# Tuning a minibinder against the protease Prp

The target is the ribosomal processing cysteine protease Prp from the Terrabacteria group.

Target sequence: MIKVDIVYSDKKFVSLLIKGHANTGDYGKDLVCAGVSAVSIGALNALEDSDKFEIKVEQGLVSLIAKEAINEHDLTVIEVMILQLKTIAMAYPNAINIKERK

Starting binder: SKYEELVKKNFGTLAKKSKFPEIIKKMSELILKYFKDAEGKDLVEAFKKLLEDPEFRELAKKMWS

Predicted complex (target, then binder):
């Protein structure tokens, strides 16, 4: 299962962590892997101030941590990424789970 | 385009922050390939084509296997 943990503080985005694995022997889960990769890597590539974030990308791991104030462009990029991840999770609840913490 | 400029800028940063720099590079290139000329309603079709791309699917399997 792929797990997405999203942390907010004072109603502001702090961090997003995507980790885990999908059962690659199941055809529907290949599509989830592709979707999560497209959404997450696409969002990281669209950041204007990527140097103001701590970013880590490894096998089975995407981590994005805000280290400084987030500009309006980057906030929009992050919010769209979260919405798209939620859309995937709604369609494939057995493959991806999202938890938000305020 | 602004999107192409951002991808070029971030390409090296993501690769440096990854243990799989070649996989991330190839995935970023495929994302750019399908999205660089997309407009409005064409964004949905670009996303569908990306997710149907056999190379992108194989790279994503390696990422999350």
């Amino acid at each position: 299962m792929i797990k997405v943990d999203i942390v907010y503080s004072d109603k502001k985005f702090v961090s997003l962590l995507i980790k885990g694995h999908a059962n690659t022997g199941d055809y529907g889960k290949d599509l989830v892997c592709a979707g999560v990769s497209a959404v997450s890597i696409g969002a990281l590539n669209a950041l204007e101030d990527s140097d103001k974030f701590e970013i880590k990308v490894e096998q089975g791991l995407v981590s994005l941590i805000a280290k400084e104030a987030i500009n309006e462009h980057d906030l929009t990029v992050i919010e769209v990424m979260i919405l798209q991840l939620k859309t995937i999770a709604m369609a494939y609840p057995n493959a991806i789970n999202i938890k938000e913490r305020k | 385009s602004k999107y192409e400029e951002l991808v070029k800028k971030n390409f090296g940063t993501l690769a440096k922050k990854s243990k799989f720099p070649e996989i991330i590079k190839k995935m970023s290139e495929l994302i750019l390939k399908y999205f660089k000329d997309a407009e409005g309603k064409d964004l949905v079709e670009a996303f569908k084509k990306l997710l149907e791309d056999p190379e992108f699917r194989e790279l994503a399997k390696k990422m999350w296997s």

The binder has 65 residues and four helices. Helix 1 lies against target residues L44 to S50, and the following loop runs beside the target strand carrying V57. Helices 2 to 4 cover the target helix around A34, A38 and I41, while binder W64 reaches between helix and strands.

All structures and binding changes here come from a prediction model, with nothing measured. Each mutant is compared with the parent sequence, the best design up to that point.

## 1. L6Y

Once L6Y is made, the binder is predicted to grip the target about as tightly as the parent sequence does. Tyrosine keeps leucine's helix 1 contacts with target A46 and E48 and reaches target H73, while binder Y3 meets target A46. The extra contact brings no clear benefit, so leucine stays.

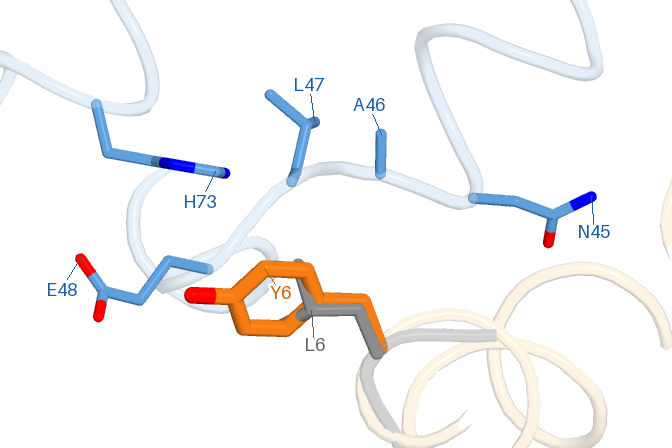
L6Y near target A46, E48 and H73, with the old side chain gray, the new one orange and target residues blue. Throughout, dashed lines are the polar contacts of just the one model drawn; the text follows the consensus of the predictions, so the two can differ.

## 2. F11Y/F56Y

Carrying F11Y/F56Y, the binder is expected to attach less firmly. F11 only grazes target N45, whereas F56 in helix 4 rests against target A34, S37 and A38. An added hydroxyl may be hard to bury there, but the mutant has no reliable pose and neither mutation is isolated. Both are dropped.

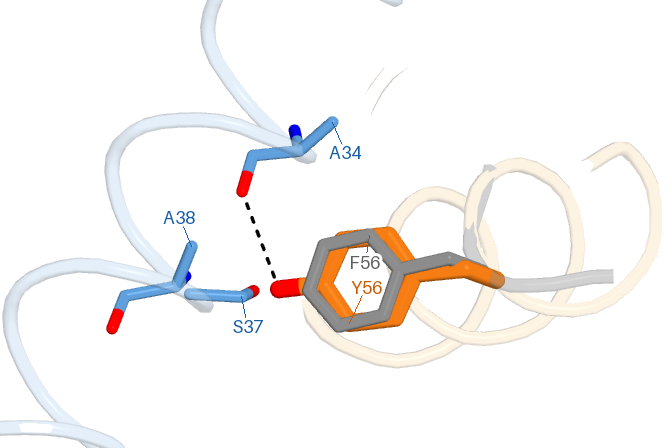
F56Y with target A34, S37 and A38.

## 3. A60L/S65P

The model suggests that A60L/S65P lowers affinity, so the parent sequence stands. A60 sits against target C33 and A34, where leucine might crowd the helix. Proline stiffens the binder's tail, which brushes target H21, T24 and Q59. With the pose uncertain, either could be responsible.

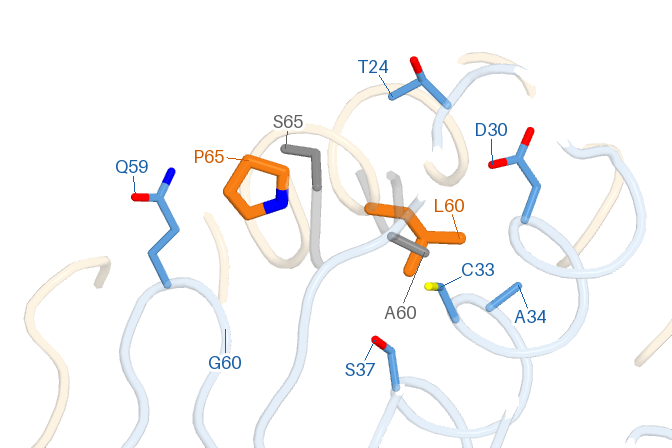
A60L/S65P with target T24, C33, A34 and Q59.

## 4. L6I

With L6I in place, the modelled grip is about as tight as before. Isoleucine covers the same target A46 and E48, and binder F11 settles against target N45. Position 6 seems tolerant of different hydrophobic shapes, and the parent sequence is retained.

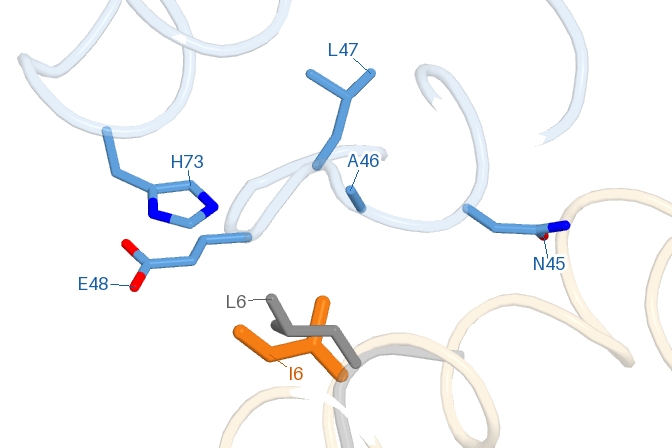
L6I beside target A46 and E48.

## 5. K19Y/F47I

A binder carrying K19Y/F47I should, by prediction, attach with about equal firmness. Tyrosine preserves the loop's contact with target E58 and its backbone hydrogen bond to target V57, which needs no particular side chain. In helix 3, the smaller isoleucine loses F47's contact with target A38. The pair is tolerated but not adopted.

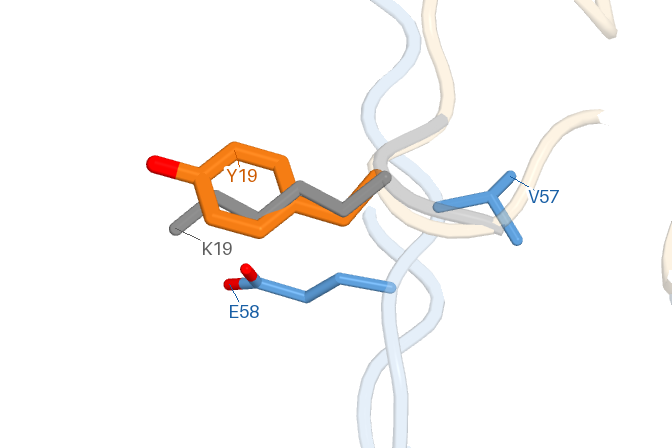
K19Y next to target V57 and E58.

## 6. I24K

The model puts affinity lower after I24K, and the mutation is discarded. In helix 2, isoleucine makes a nonpolar contact with target V57. The mutant cannot be placed confidently, but a charged lysine is plausibly a poor partner for that valine.

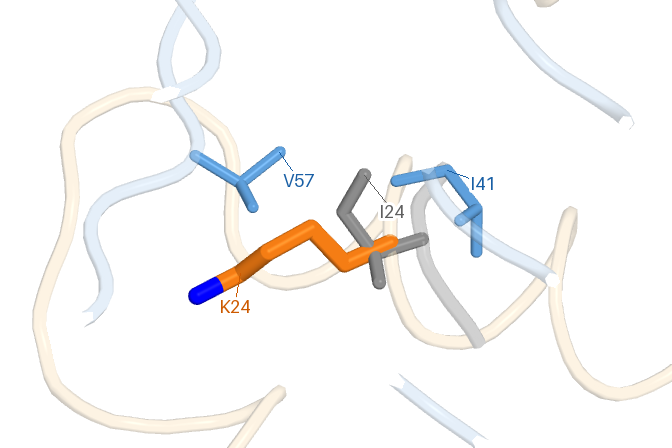
I24K with target I41 and V57.

## 7. M63N

Once M63N is made, the predicted grip loosens and the pose becomes unclear. M63 leans against target E58 and forms a backbone hydrogen bond with target G60. Asparagine could make the same bond, so its short, polar side chain is the likelier problem. Methionine stays.

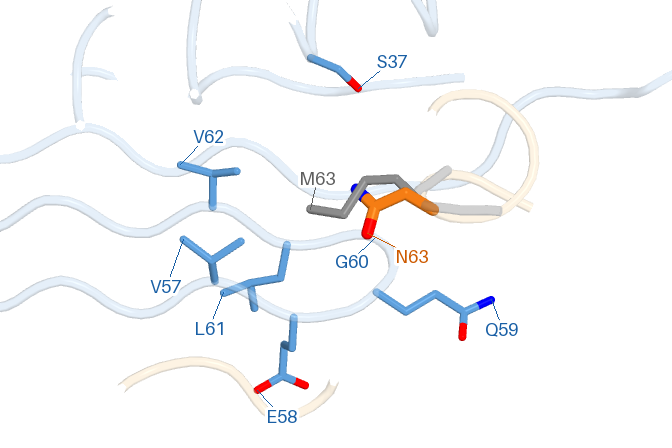
M63N near target E58, Q59 and G60.

## 8. W64F

Carrying W64F, the binder attaches less firmly in the model, with no dependable pose. Tryptophan fills a pocket lined by target I2, I18, K19, C33, V36, G60 and V62. It also hydrogen-bonds to target S37 and, backbone to backbone, target A22. Phenylalanine is smaller and lacks the ring NH, so it probably sacrifices both fit and polar bonding. W64 is kept.

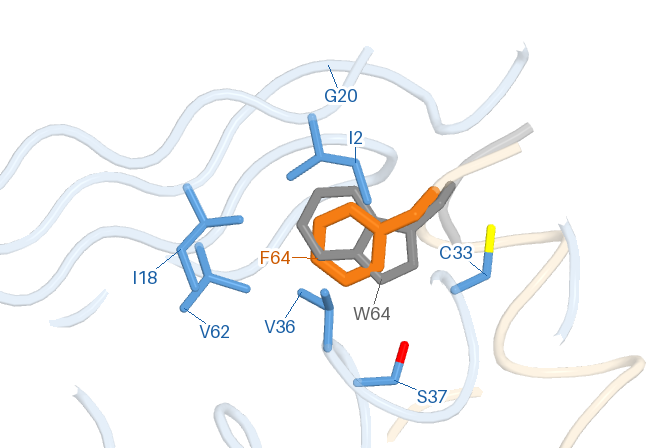
W64F among target I2, I18, C33, V36, S37 and V62.

## 9. F20L/P54K

The model suggests that F20L/P54K raises affinity, making this the new parent sequence. Leucine keeps the loop against target E58 and Q59, while position 54 in helix 4 has no lasting target contact before or after.

Binder K19 gains a salt bridge to target E58, and binder I31 reaches target G42. Binder M27 loses target I41, and binder M63 loses target E58. The interface seems to resettle, though neither mutation can be credited alone.

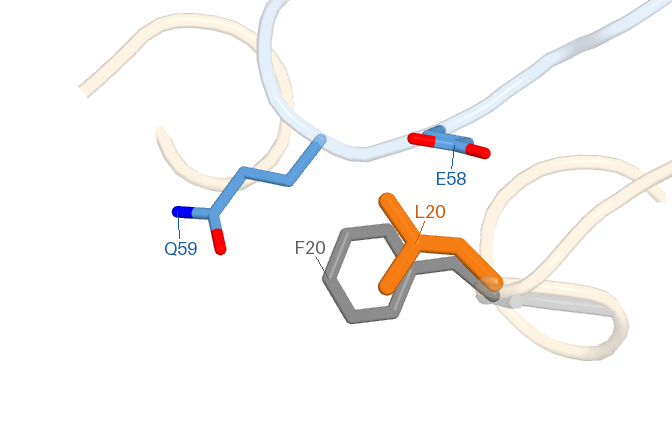
F20L against target E58 and Q59.

## 10. N10V/L14A

With N10V/L14A, the predicted grip is far looser and no convincing pose emerges. N10 hydrogen-bonds to target S50 and the backbone of target N45 and L47, which valine's side chain cannot do. L14 covers target L44, N45 and I55, where alanine would leave a gap. Either loss could unseat helix 1, and the pair is rejected.

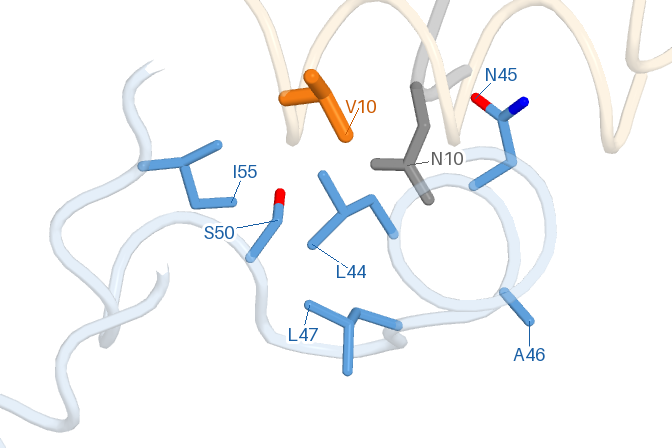
N10V laid onto the earlier design's pose, near target N45, L47 and S50.

## 11. L14Q/F56L

Carrying L14Q/F56L, the binder is computed to attach less firmly, so both are set aside. Glutamine would bring a polar amide to target L44 and I55, and leucine removes the flat ring over target A34, S37 and A38. Both could weaken packing, but the uncertain pose cannot separate them.

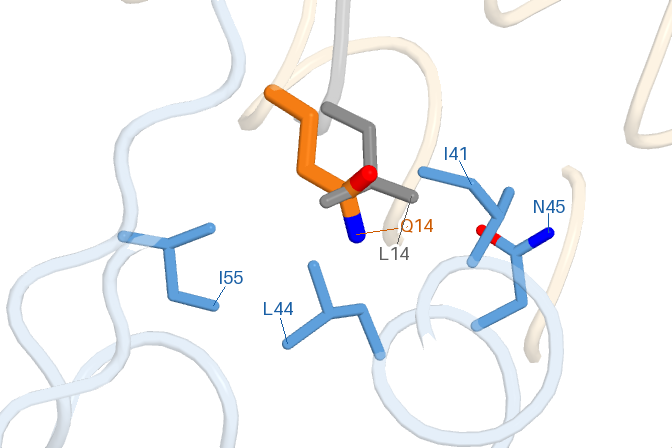
L14Q with target L44, N45 and I55.

## 12. M27N

The model leaves affinity far lower with M27N, which is dropped. Methionine extends from helix 2 to target S37, and also touched target I41 in the starting design. No trustworthy pose remains, but asparagine is probably too short and polar for this spot.

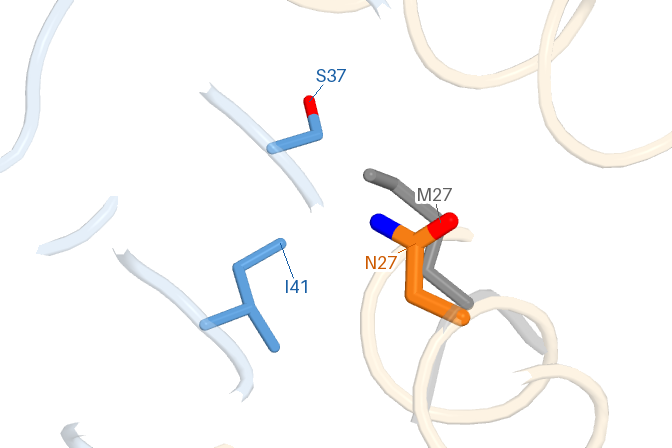
M27N near target S37 and I41.

## 13. I31W

Once I31W is made, the binder is expected to grip far more loosely. I31 fits against target I41 and G42, where glycine lets helix 2 approach closely. Tryptophan's bulk may prevent that approach, although the model finds no clear pose. Isoleucine stays.

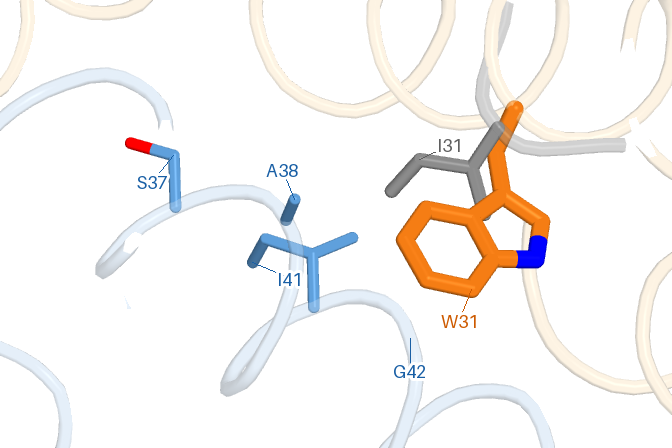
I31W facing target I41 and G42.

## 14. L6I/W64Q

With L6I/W64Q, predicted attachment is far less firm and the pose is unresolved. L6I alone was neutral in an earlier parent sequence, which points to W64Q. Glutamine can donate a hydrogen bond, but presumably cannot fill the hydrophobic pocket around target I2, I18 and V36. Neither is carried forward.

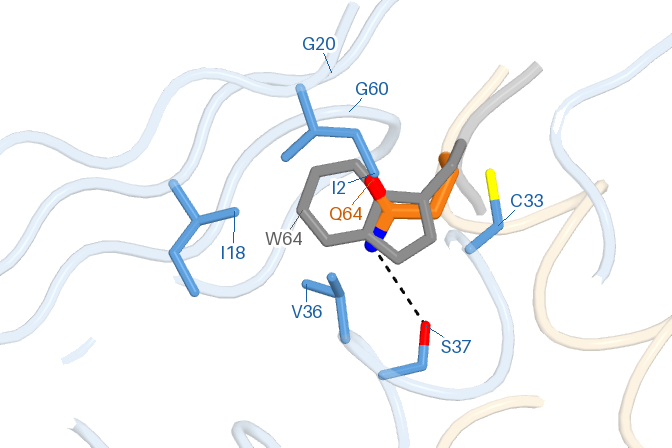
W64Q among target I2, I18, C33, V36 and S37.

## 15. V7S

The model suggests that V7S leaves affinity higher, and it joins the parent sequence. Valine's packing against target N45 gives way to a backbone-to-backbone hydrogen bond with that residue, and binder M27 regains target I41. Since the bond does not use serine's hydroxyl, the smaller side chain may simply let helix 1 sit closer.

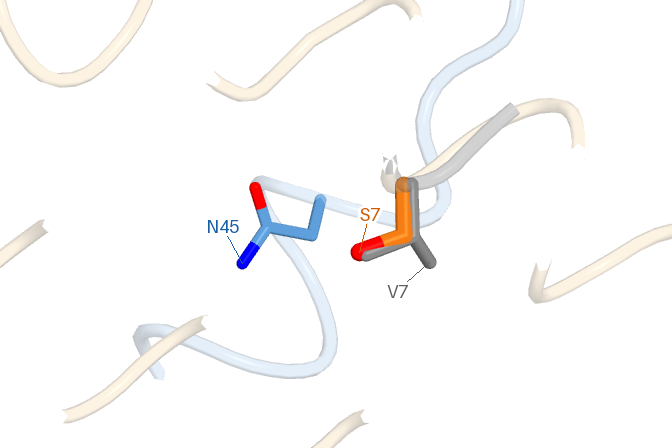
V7S beside target N45.

## 16. L51A

After L51A, the computed grip is looser than that of the parent sequence. Leucine reaches from helix 3 to target L31 and A34, while alanine makes no sustained contact. Binder M63 recovers target E58, apparently too little to repay the lost hydrophobic packing. L51 is retained.

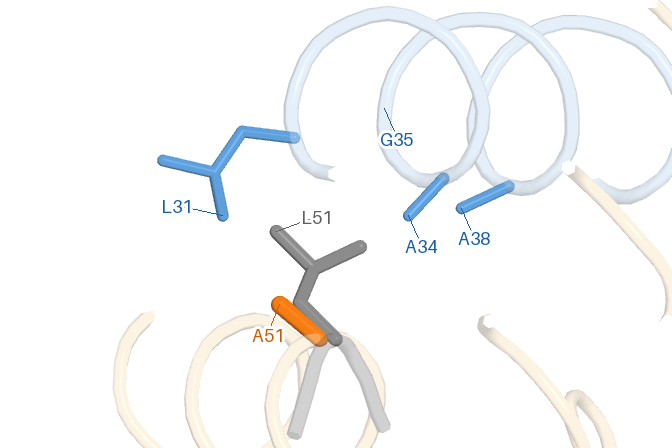
L51A with target L31 and A34.

## 17. F11I

Carrying F11I, the binder is predicted to attach more firmly, and this mutant becomes the parent sequence. Both side chains merely skim target N45. Binder K2 gains contact with target H73, while binder K17 loses target I55 and its backbone bond to target V57. These contacts do not readily explain the gain.

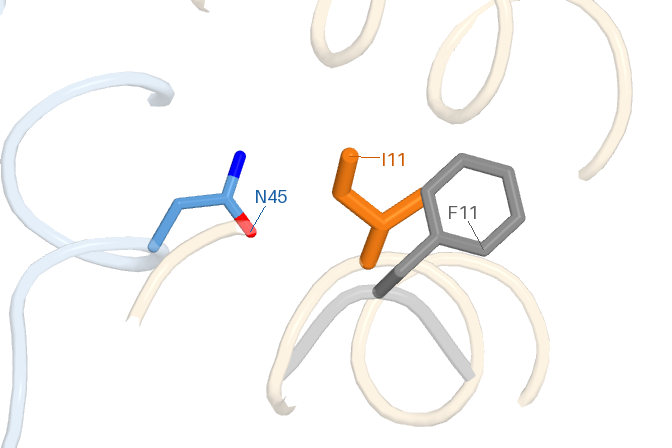
F11I near target N45.

## 18. R57F

The model suggests that R57F leaves affinity lower, so arginine stays. From helix 4, arginine only lightly touches target Y27, D30, L31 and A34. Phenylalanine presses against them all, but binder L51 loses target L31. The ring may displace a useful contact, and it also removes a positive charge near target D30.

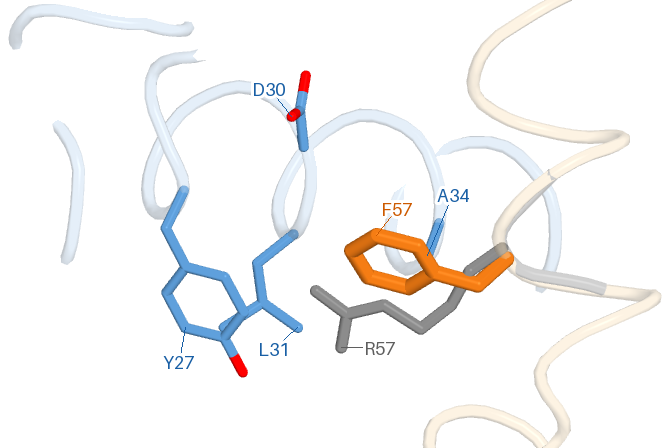
R57F with target Y27, D30, L31 and A34.

## The resulting design

The best design carries V7S/F11I/F20L/P54K. It has a confidently modelled interface and is predicted to bind far better than the starting design.

Final binder: SKYEELSKKNIGTLAKKSKLPEIIKKMSELILKYFKDAEGKDLVEAFKKLLEDKEFRELAKKMWS

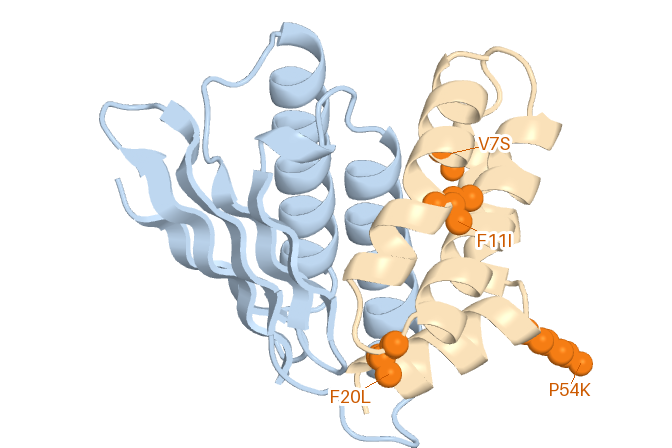
The final complex, with the target pale blue, the binder pale orange and side chains that differ from the start as orange spheres.

## What Prp wants from a binder

The predictions favor tryptophan at binder position 64, filling the pocket by target I2, I18 and V36 and bonding to target S37. They also favor well-fitted hydrophobic side chains: binder I24 against target V57, M27 and I31 around target I41, and L51 over target L31 and A34. At position 63, methionine is preferred to asparagine.

Along helix 1, the model prefers small serine to valine at position 7, and isoleucine to phenylalanine at 11. Binder N10's hydrogen bonds, L14's and F56's hydrophobic surfaces and A60's small size look worth preserving, though these were changed only in pairs. Position 6 accepts several hydrophobic residues, and L20 and K54 are supported only together.

The predictions argue against polar or charged replacements at binder positions 24, 27 and 63, smaller side chains at 51 and 64, and large rings at 31 and 57, even where a ring adds contact.